Student: The starting design is a nanobody with this sequence: EVQLVESGGGVVQPGGSLRLSCAASGFTVRTSTMYWYRQAAGIERELIAAITSRGYIWYVDSVKGRFTISRDNSENTMYLQMNSLRAEDTGLYYCARFDDDLFTGTDSTSNLASWGQGTLVTVSS

Its target is a PH domain-containing protein from Bacillaceae: MTNHQRHDNHILAKQEIIIIEQKIEWFEKKQVTYQDFIYLYSNSLKTSGHVYPLNEVFDISYRWSKGQIGFLYIHTTGGVRTFHIQSDPRFFISEFRRTSHL

Predicted structure:
Amino acid sequence: MTNHQRHDNHILAKQEIIIIEQKIEWFEKKQVTYQDFIYLYSNSLKTSGHVYPLNEVFDISYRWSKGQIGFLYIHTTGGVRTFHIQSDPRFFISEFRRTSHL
Amino acid sequence: EVQLVESGGGVVQPGGSLRLSCAASGFTVRTSTMYWYRQAAGIERELIAAITSRGYIWYVDSVKGRFTISRDNSENTMYLQMNSLRAEDTGLYYCARFDDDLFTGTDSTSNLASWGQGTLVTVSS
């Protein structure tokens, strides 16, 4: 057994996001929301659906005010990914910038 | 009204240089996140350079060291200086502005940008 694998996937920060889904129940459309997170690691950002290597992410920006659902924008080489947020993203963005040396 | 007008494209030999301009109105270039994209025939648009609202500059690896993004507040214009041009740089070049008023509810590459009409760069071999 070789032990060359190390676990460097310590979570440095996380940002709550809101997932909004439409469902059909009782012949009616309903909008269902639930919580998820974006996690910052030393070399990546991870969502439940995707992994973004940090060398492919050149900025994170936002539009949010207290008491409102707002937006978090991850600027990647493949385009901008948009998430709903319900909390202040400034600490998460600060940690991203420190980790990415931005 | 937001408008972006690219200019400065043309025909150039390999190893040559061009400077593209992106003249903007309806917003302030210095405080905006802006992009340069290119599109070769039959290929999806490729992001090649960005300048963020905070002034951070990013380049795709294929243009690093050859292309330089800049902006001029007095002209409200973004530039792309392209040096050491290669045949693979041939394409239609667009500038774009990130528009944070647009909403996408998914983890996608959705277009959140206002675009210009493009300027053609042809590098003849």

How do they fit together?

Tutor: All structures and outcomes here are computed, not measured, so real binding may differ. Numbering is sequential along each chain, not by an antibody scheme.

The nanobody lies mainly against the target's strands. Its Tyr35, Leu47, Ala50, Tyr56 and Trp58 gather around target Phe58. In CDR3, Phe98 rests against target Tyr73, His75 and Val80, Phe103 meets target Phe71, and Asp100 and Asp101 engage target Arg63.

Student: In the first round, does T33I+L102V+F103E weaken binding?

Tutor: No, it is predicted to strengthen it, and this becomes the current lead. In CDR1, Ile33 packs against target His75, which threonine only grazed. Binder position 102 still has no steady contact, and Glu103 gives up target Phe71. Binder Asp100 gains a hydrogen bond to target Tyr73, while binder Tyr35 loses one to target His75. Isoleucine's extra nonpolar surface may outweigh the losses, but its effect isn't isolated.

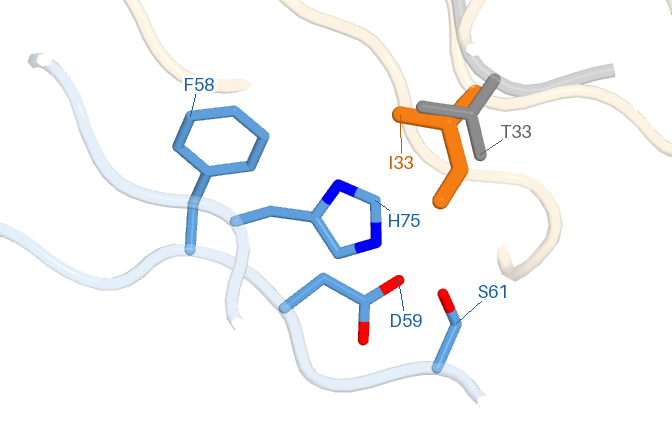
T33I near target Phe58, Asp59, Ser61 and His75, with the old side chain gray, the new one orange and target residues blue. Throughout, dashed lines are the polar contacts of just the one model drawn; the text goes by what most predictions agree on, which may be fewer bonds.

Student: Is I33T+D101R+D107I predicted to improve on the current lead?

Tutor: No, it's a step backward. Thr33 withdraws from target His75, and the hydrogen bond exchange reverses. Arg101 replaces a salt bridge to target Arg63 with a like charge, which plausibly hurts. Binder position 107 merely shifts from brushing target Arg81 to brushing Thr82 and His84.

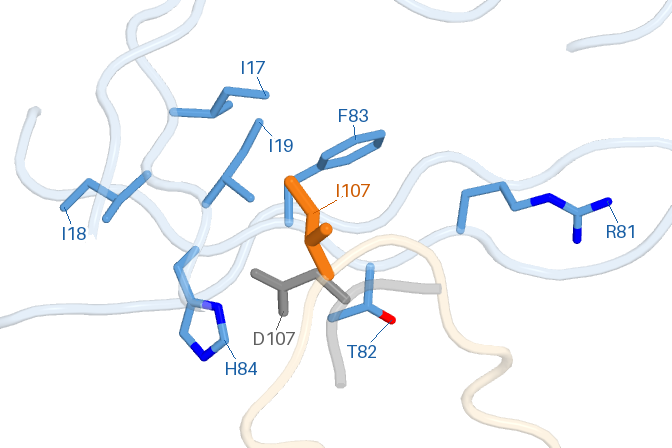
D107I near target Arg81, Thr82 and His84.

Student: Would I33R+W58S+D100E tighten or loosen the grip?

Tutor: Loosen it greatly, by prediction, with no reliable pose to inspect. In the current lead, Ile33 meets target His75, Trp58 meets target Thr77, and Asp100 bonds to target Arg63 and Tyr73. Adding a long charged chain, removing a ring and lengthening the acid could each disturb that fit.

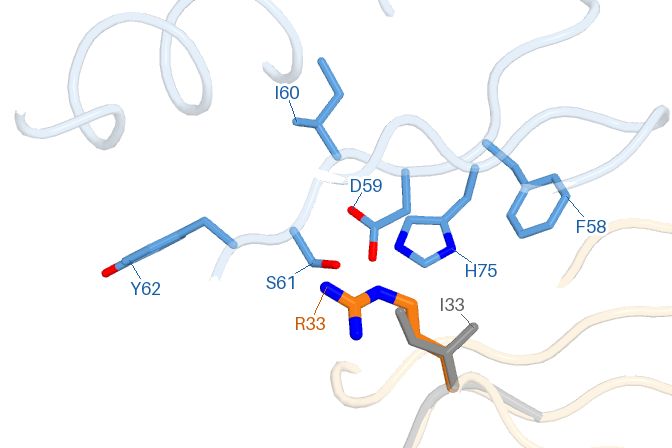
I33R laid onto the earlier pose, near target Phe58, Asp59 and His75.

Student: Does I33D+Y35H+L112F weaken binding?

Tutor: Yes, predicted binding falls sharply, and the placement becomes uncertain. The replaced residues packed against target His75, Phe58 and Val80, respectively. An acid and a smaller, more polar ring probably suit the first two contacts poorly, though the bulkier Phe112 could also contribute.

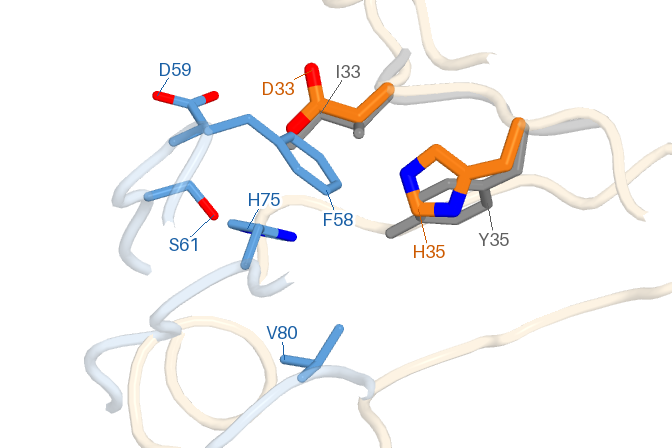
I33D+Y35H laid onto the earlier pose, near target Phe58, His75 and Val80.

Student: Is W58Y+E103F expected to be an improvement?

Tutor: Yes, and both edits are carried forward. In CDR2, Tyr58 reaches target Phe58 and Thr77, whereas the preceding lead's tryptophan packed only against Thr77. Restored Phe103 covers target Phe71 and Thr82, where glutamate found no steady partner. Either gain in ring packing could explain the result.

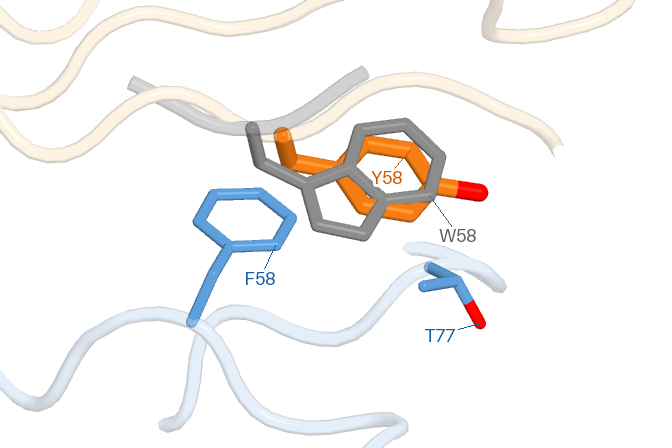
W58Y beside target Phe58 and Thr77.

Student: Would I33D+F98M+D100T tighten or loosen the hold?

Tutor: Loosen it a great deal, the prediction says, leaving no trustworthy pose. The edits put a charge where Ile33 met target His75, remove the Phe98 ring from target Tyr73, His75 and Val80, and take away the acid paired with target Arg63. Any of these might be costly.

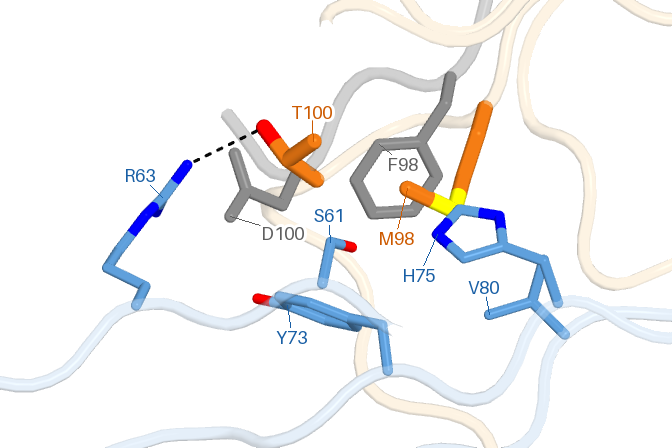
F98M+D100T near target Arg63, Tyr73, His75 and Val80.

Student: Does A50I+D101E+L112H weaken binding?

Tutor: Yes, it is predicted to. Ile50 still touches target Phe58 and Glu101 keeps the salt bridge to target Arg63, but His112 loses target Val80, retaining only Tyr73. Elsewhere, binder Leu47 leaves target Phe58, binder Thr52 leaves target Asp59, and binder Asp100 loses its hydrogen bond to target Tyr73. Perhaps the larger Ile50 displaces its neighbors.

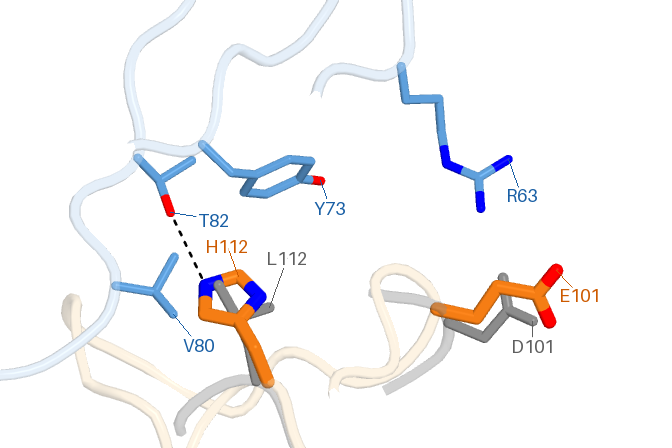
L112H+D101E near target Arg63, Tyr73, Val80 and Thr82.

Student: Is Y35T+Y58N predicted to beat the current lead?

Tutor: No, it's a large step backward, and no dependable arrangement emerges. Both tyrosines lay against target Phe58, with binder Tyr58 also reaching target Thr77. Short polar side chains probably cannot cover that patch as the two rings do.

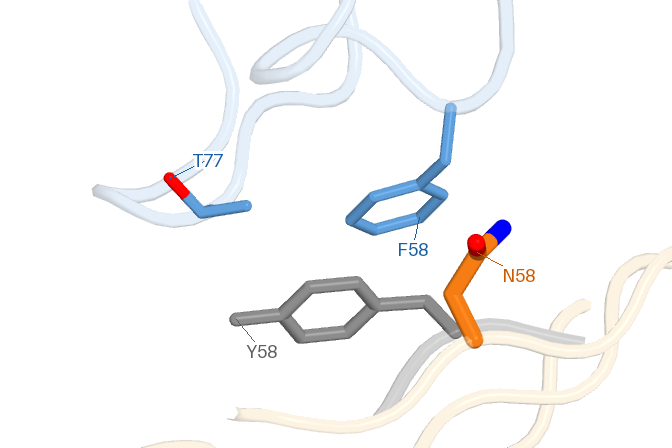
Y58N laid onto the earlier pose, beside target Phe58 and Thr77.

Student: Would Y35L+R54L+D101Y make the grip tighter or looser?

Tutor: Far looser, as modelled, with the new contacts unresolved. Leu54 removes a positive charge close to target Arg97, which sounds helpful. But the binder also loses the Tyr35 ring against target Phe58 and the Asp101 salt bridge to target Arg63, and those losses may dominate.

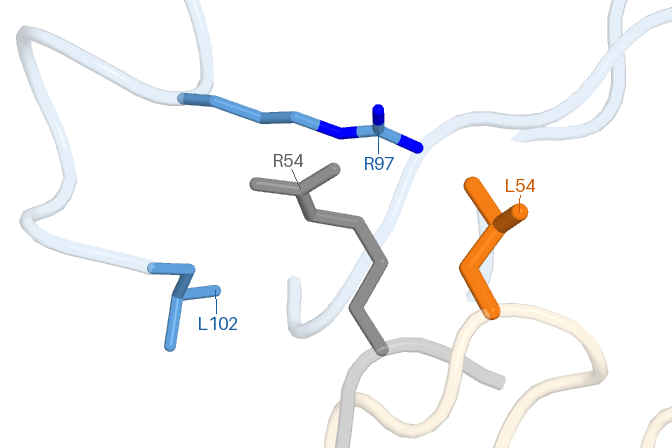
R54L near target Arg97 and Leu102.

Student: Does R54E+D100S+S108F weaken binding?

Tutor: Yes, severely in the prediction, and the binder has no convincing placement. Glu54 could in principle attract target Arg97, but Ser100 cannot form aspartate's salt bridge to target Arg63. Phe108 also adds bulk where serine only skimmed target Val80. The lost acid is a plausible cause, though unproven.

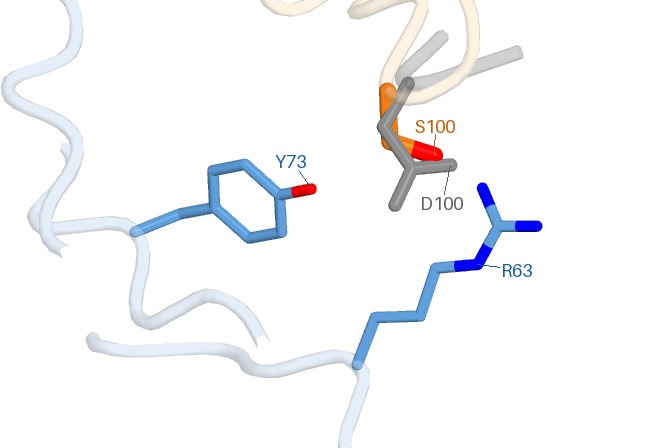
D100S beside target Arg63 and Tyr73.

Student: Should we expect T52S+R54S+Y56F to improve on the current lead?

Tutor: No, it's a predicted setback. Ser52 keeps target Asp59, and Phe56 keeps target Phe58 and Leu102. Ser54 sheds the like charge near target Arg97, along with most of that contact, and binder Ser53 gains a hydrogen bond to target Asp59. These contacts don't clearly explain the decline.

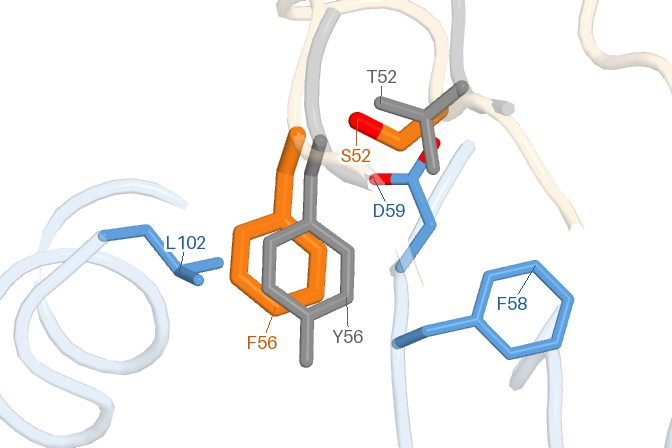
Y56F+T52S near target Phe58, Asp59 and Leu102.

Student: Would Y56N+V102L+S108D tighten or loosen the grip?

Tutor: Tighten it, by prediction, making this the current lead. Asn56 keeps target Leu102 but releases target Phe58. The binder's own Leu102, like the valine, has no steady partner, and Asp108 loses serine's faint touch on target Val80. Meanwhile, binder Phe103 takes over from binder Leu112 against target Tyr73. That CDR3 rearrangement may help, but the contacts don't reveal which edit is responsible.

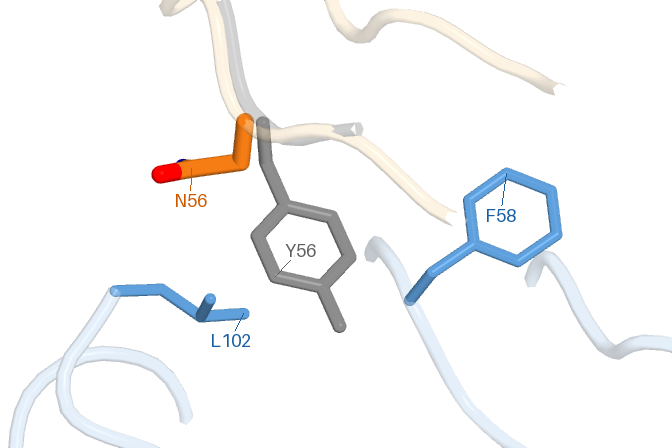
Y56N beside target Phe58 and Leu102.

Student: Does N56W+F103L weaken binding?

Tutor: Yes, computed binding is much weaker. Trp56 keeps target Leu102 and adds target Phe58, but Leu103 retains only target Phe71, losing Tyr73 and Thr82. Leucine seems unable to span what the flat ring covers, although tryptophan's bulk may carry its own cost.

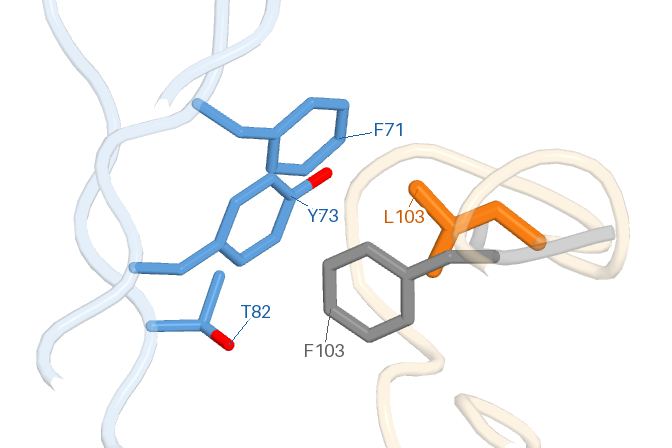
F103L near target Phe71, Tyr73 and Thr82.

Student: Is Y58H+D100W a predicted improvement?

Tutor: No, it's a long way backward, without a credible pose. Histidine offers target Phe58 and Thr77 a smaller, more polar ring than tyrosine did. Trp100 puts a large neutral group where a compact acid bonded to target Arg63 and Tyr73, probably a poor match in both size and charge.

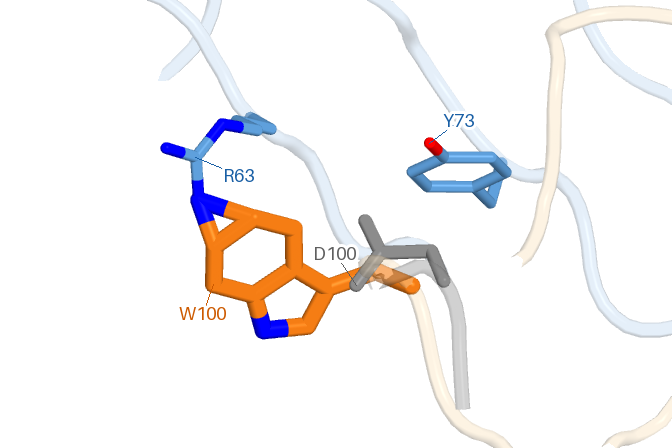
D100W beside target Arg63 and Tyr73.

Student: Would I33T+A50G+D107N tighten or loosen the hold?

Tutor: It is expected to loosen it greatly, and the pose is too uncertain to read. Binder Asp107 had no steady contact, so suspicion falls on trimming Ile33 at target His75 and Ala50 at target Phe58. Both edits remove nonpolar surface, and glycine may also make the backbone more flexible.

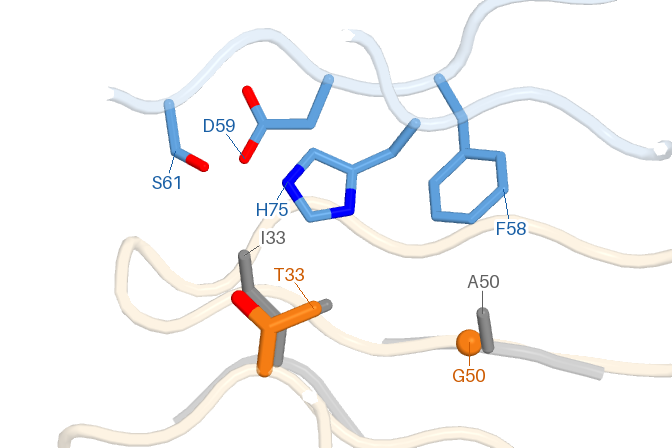
I33T+A50G near target Phe58, Asp59, Ser61 and His75.

Student: Does N56I+Y58S+D101L weaken binding?

Tutor: Yes, the predicted loss is large. Ile56 still meets target Leu102, but Ser58 loses target Thr77 while keeping Phe58, and Leu101 trades the salt bridge to target Arg63 for a glancing touch. Binder Phe103 gains a backbone hydrogen bond to that arginine and binder Leu112 regains target Tyr73, apparently without making up the difference.

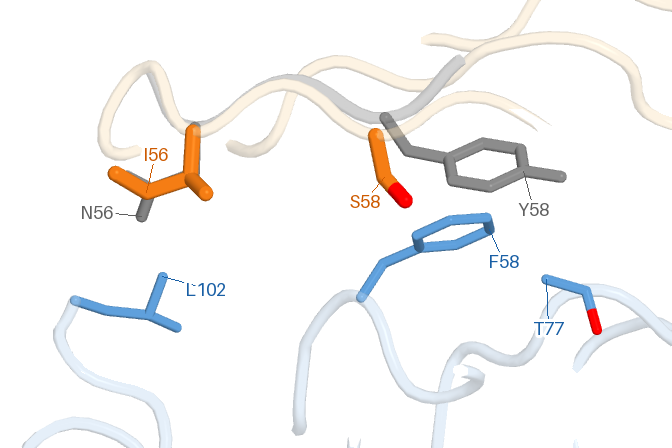
Y58S+N56I near target Phe58, Thr77 and Leu102.

Student: Which design ranks best overall?

Tutor: The lead from round twelve, which differs from the start by T33I+Y56N+W58Y+S108D. Its predicted binding is far better than the start's, and its modelled interface is moderately confident.

Its sequence is: EVQLVESGGGVVQPGGSLRLSCAASGFTVRTSIMYWYRQAAGIERELIAAITSRGNIYYVDSVKGRFTISRDNSENTMYLQMNSLRAEDTGLYYCARFDDDLFTGTDDTSNLASWGQGTLVTVSS

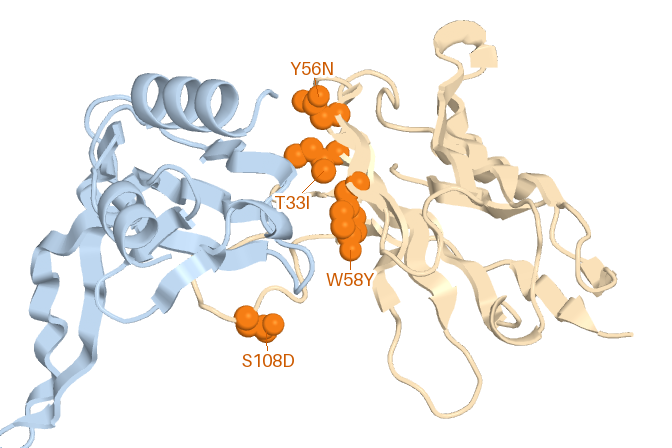
The final complex, with the target pale blue, the binder pale orange and side chains that differ from the start as orange spheres.

Student: So what does this target want from a binder?

Tutor: The predictions favor nonpolar packing across its strands, with acids beside its Arg63. Around target Phe58 and Thr77, that means the binder's Tyr35 and Tyr58 rings, supported by Leu47 and a small Ala50. Target His75 suits the binder's hydrophobic Ile33 and aromatic Phe98, while binder Phe103 spans target Phe71, Tyr73 and Thr82. Binder Asp100 and Asp101 supply the salt bridges.

They disfavor variants that put a charge at binder position 33, shrink those rings or remove either acid. More bulk isn't always favored, since the best design has a modest Asn56. Because every round combines edits, these preferences are inferences from the series as a whole.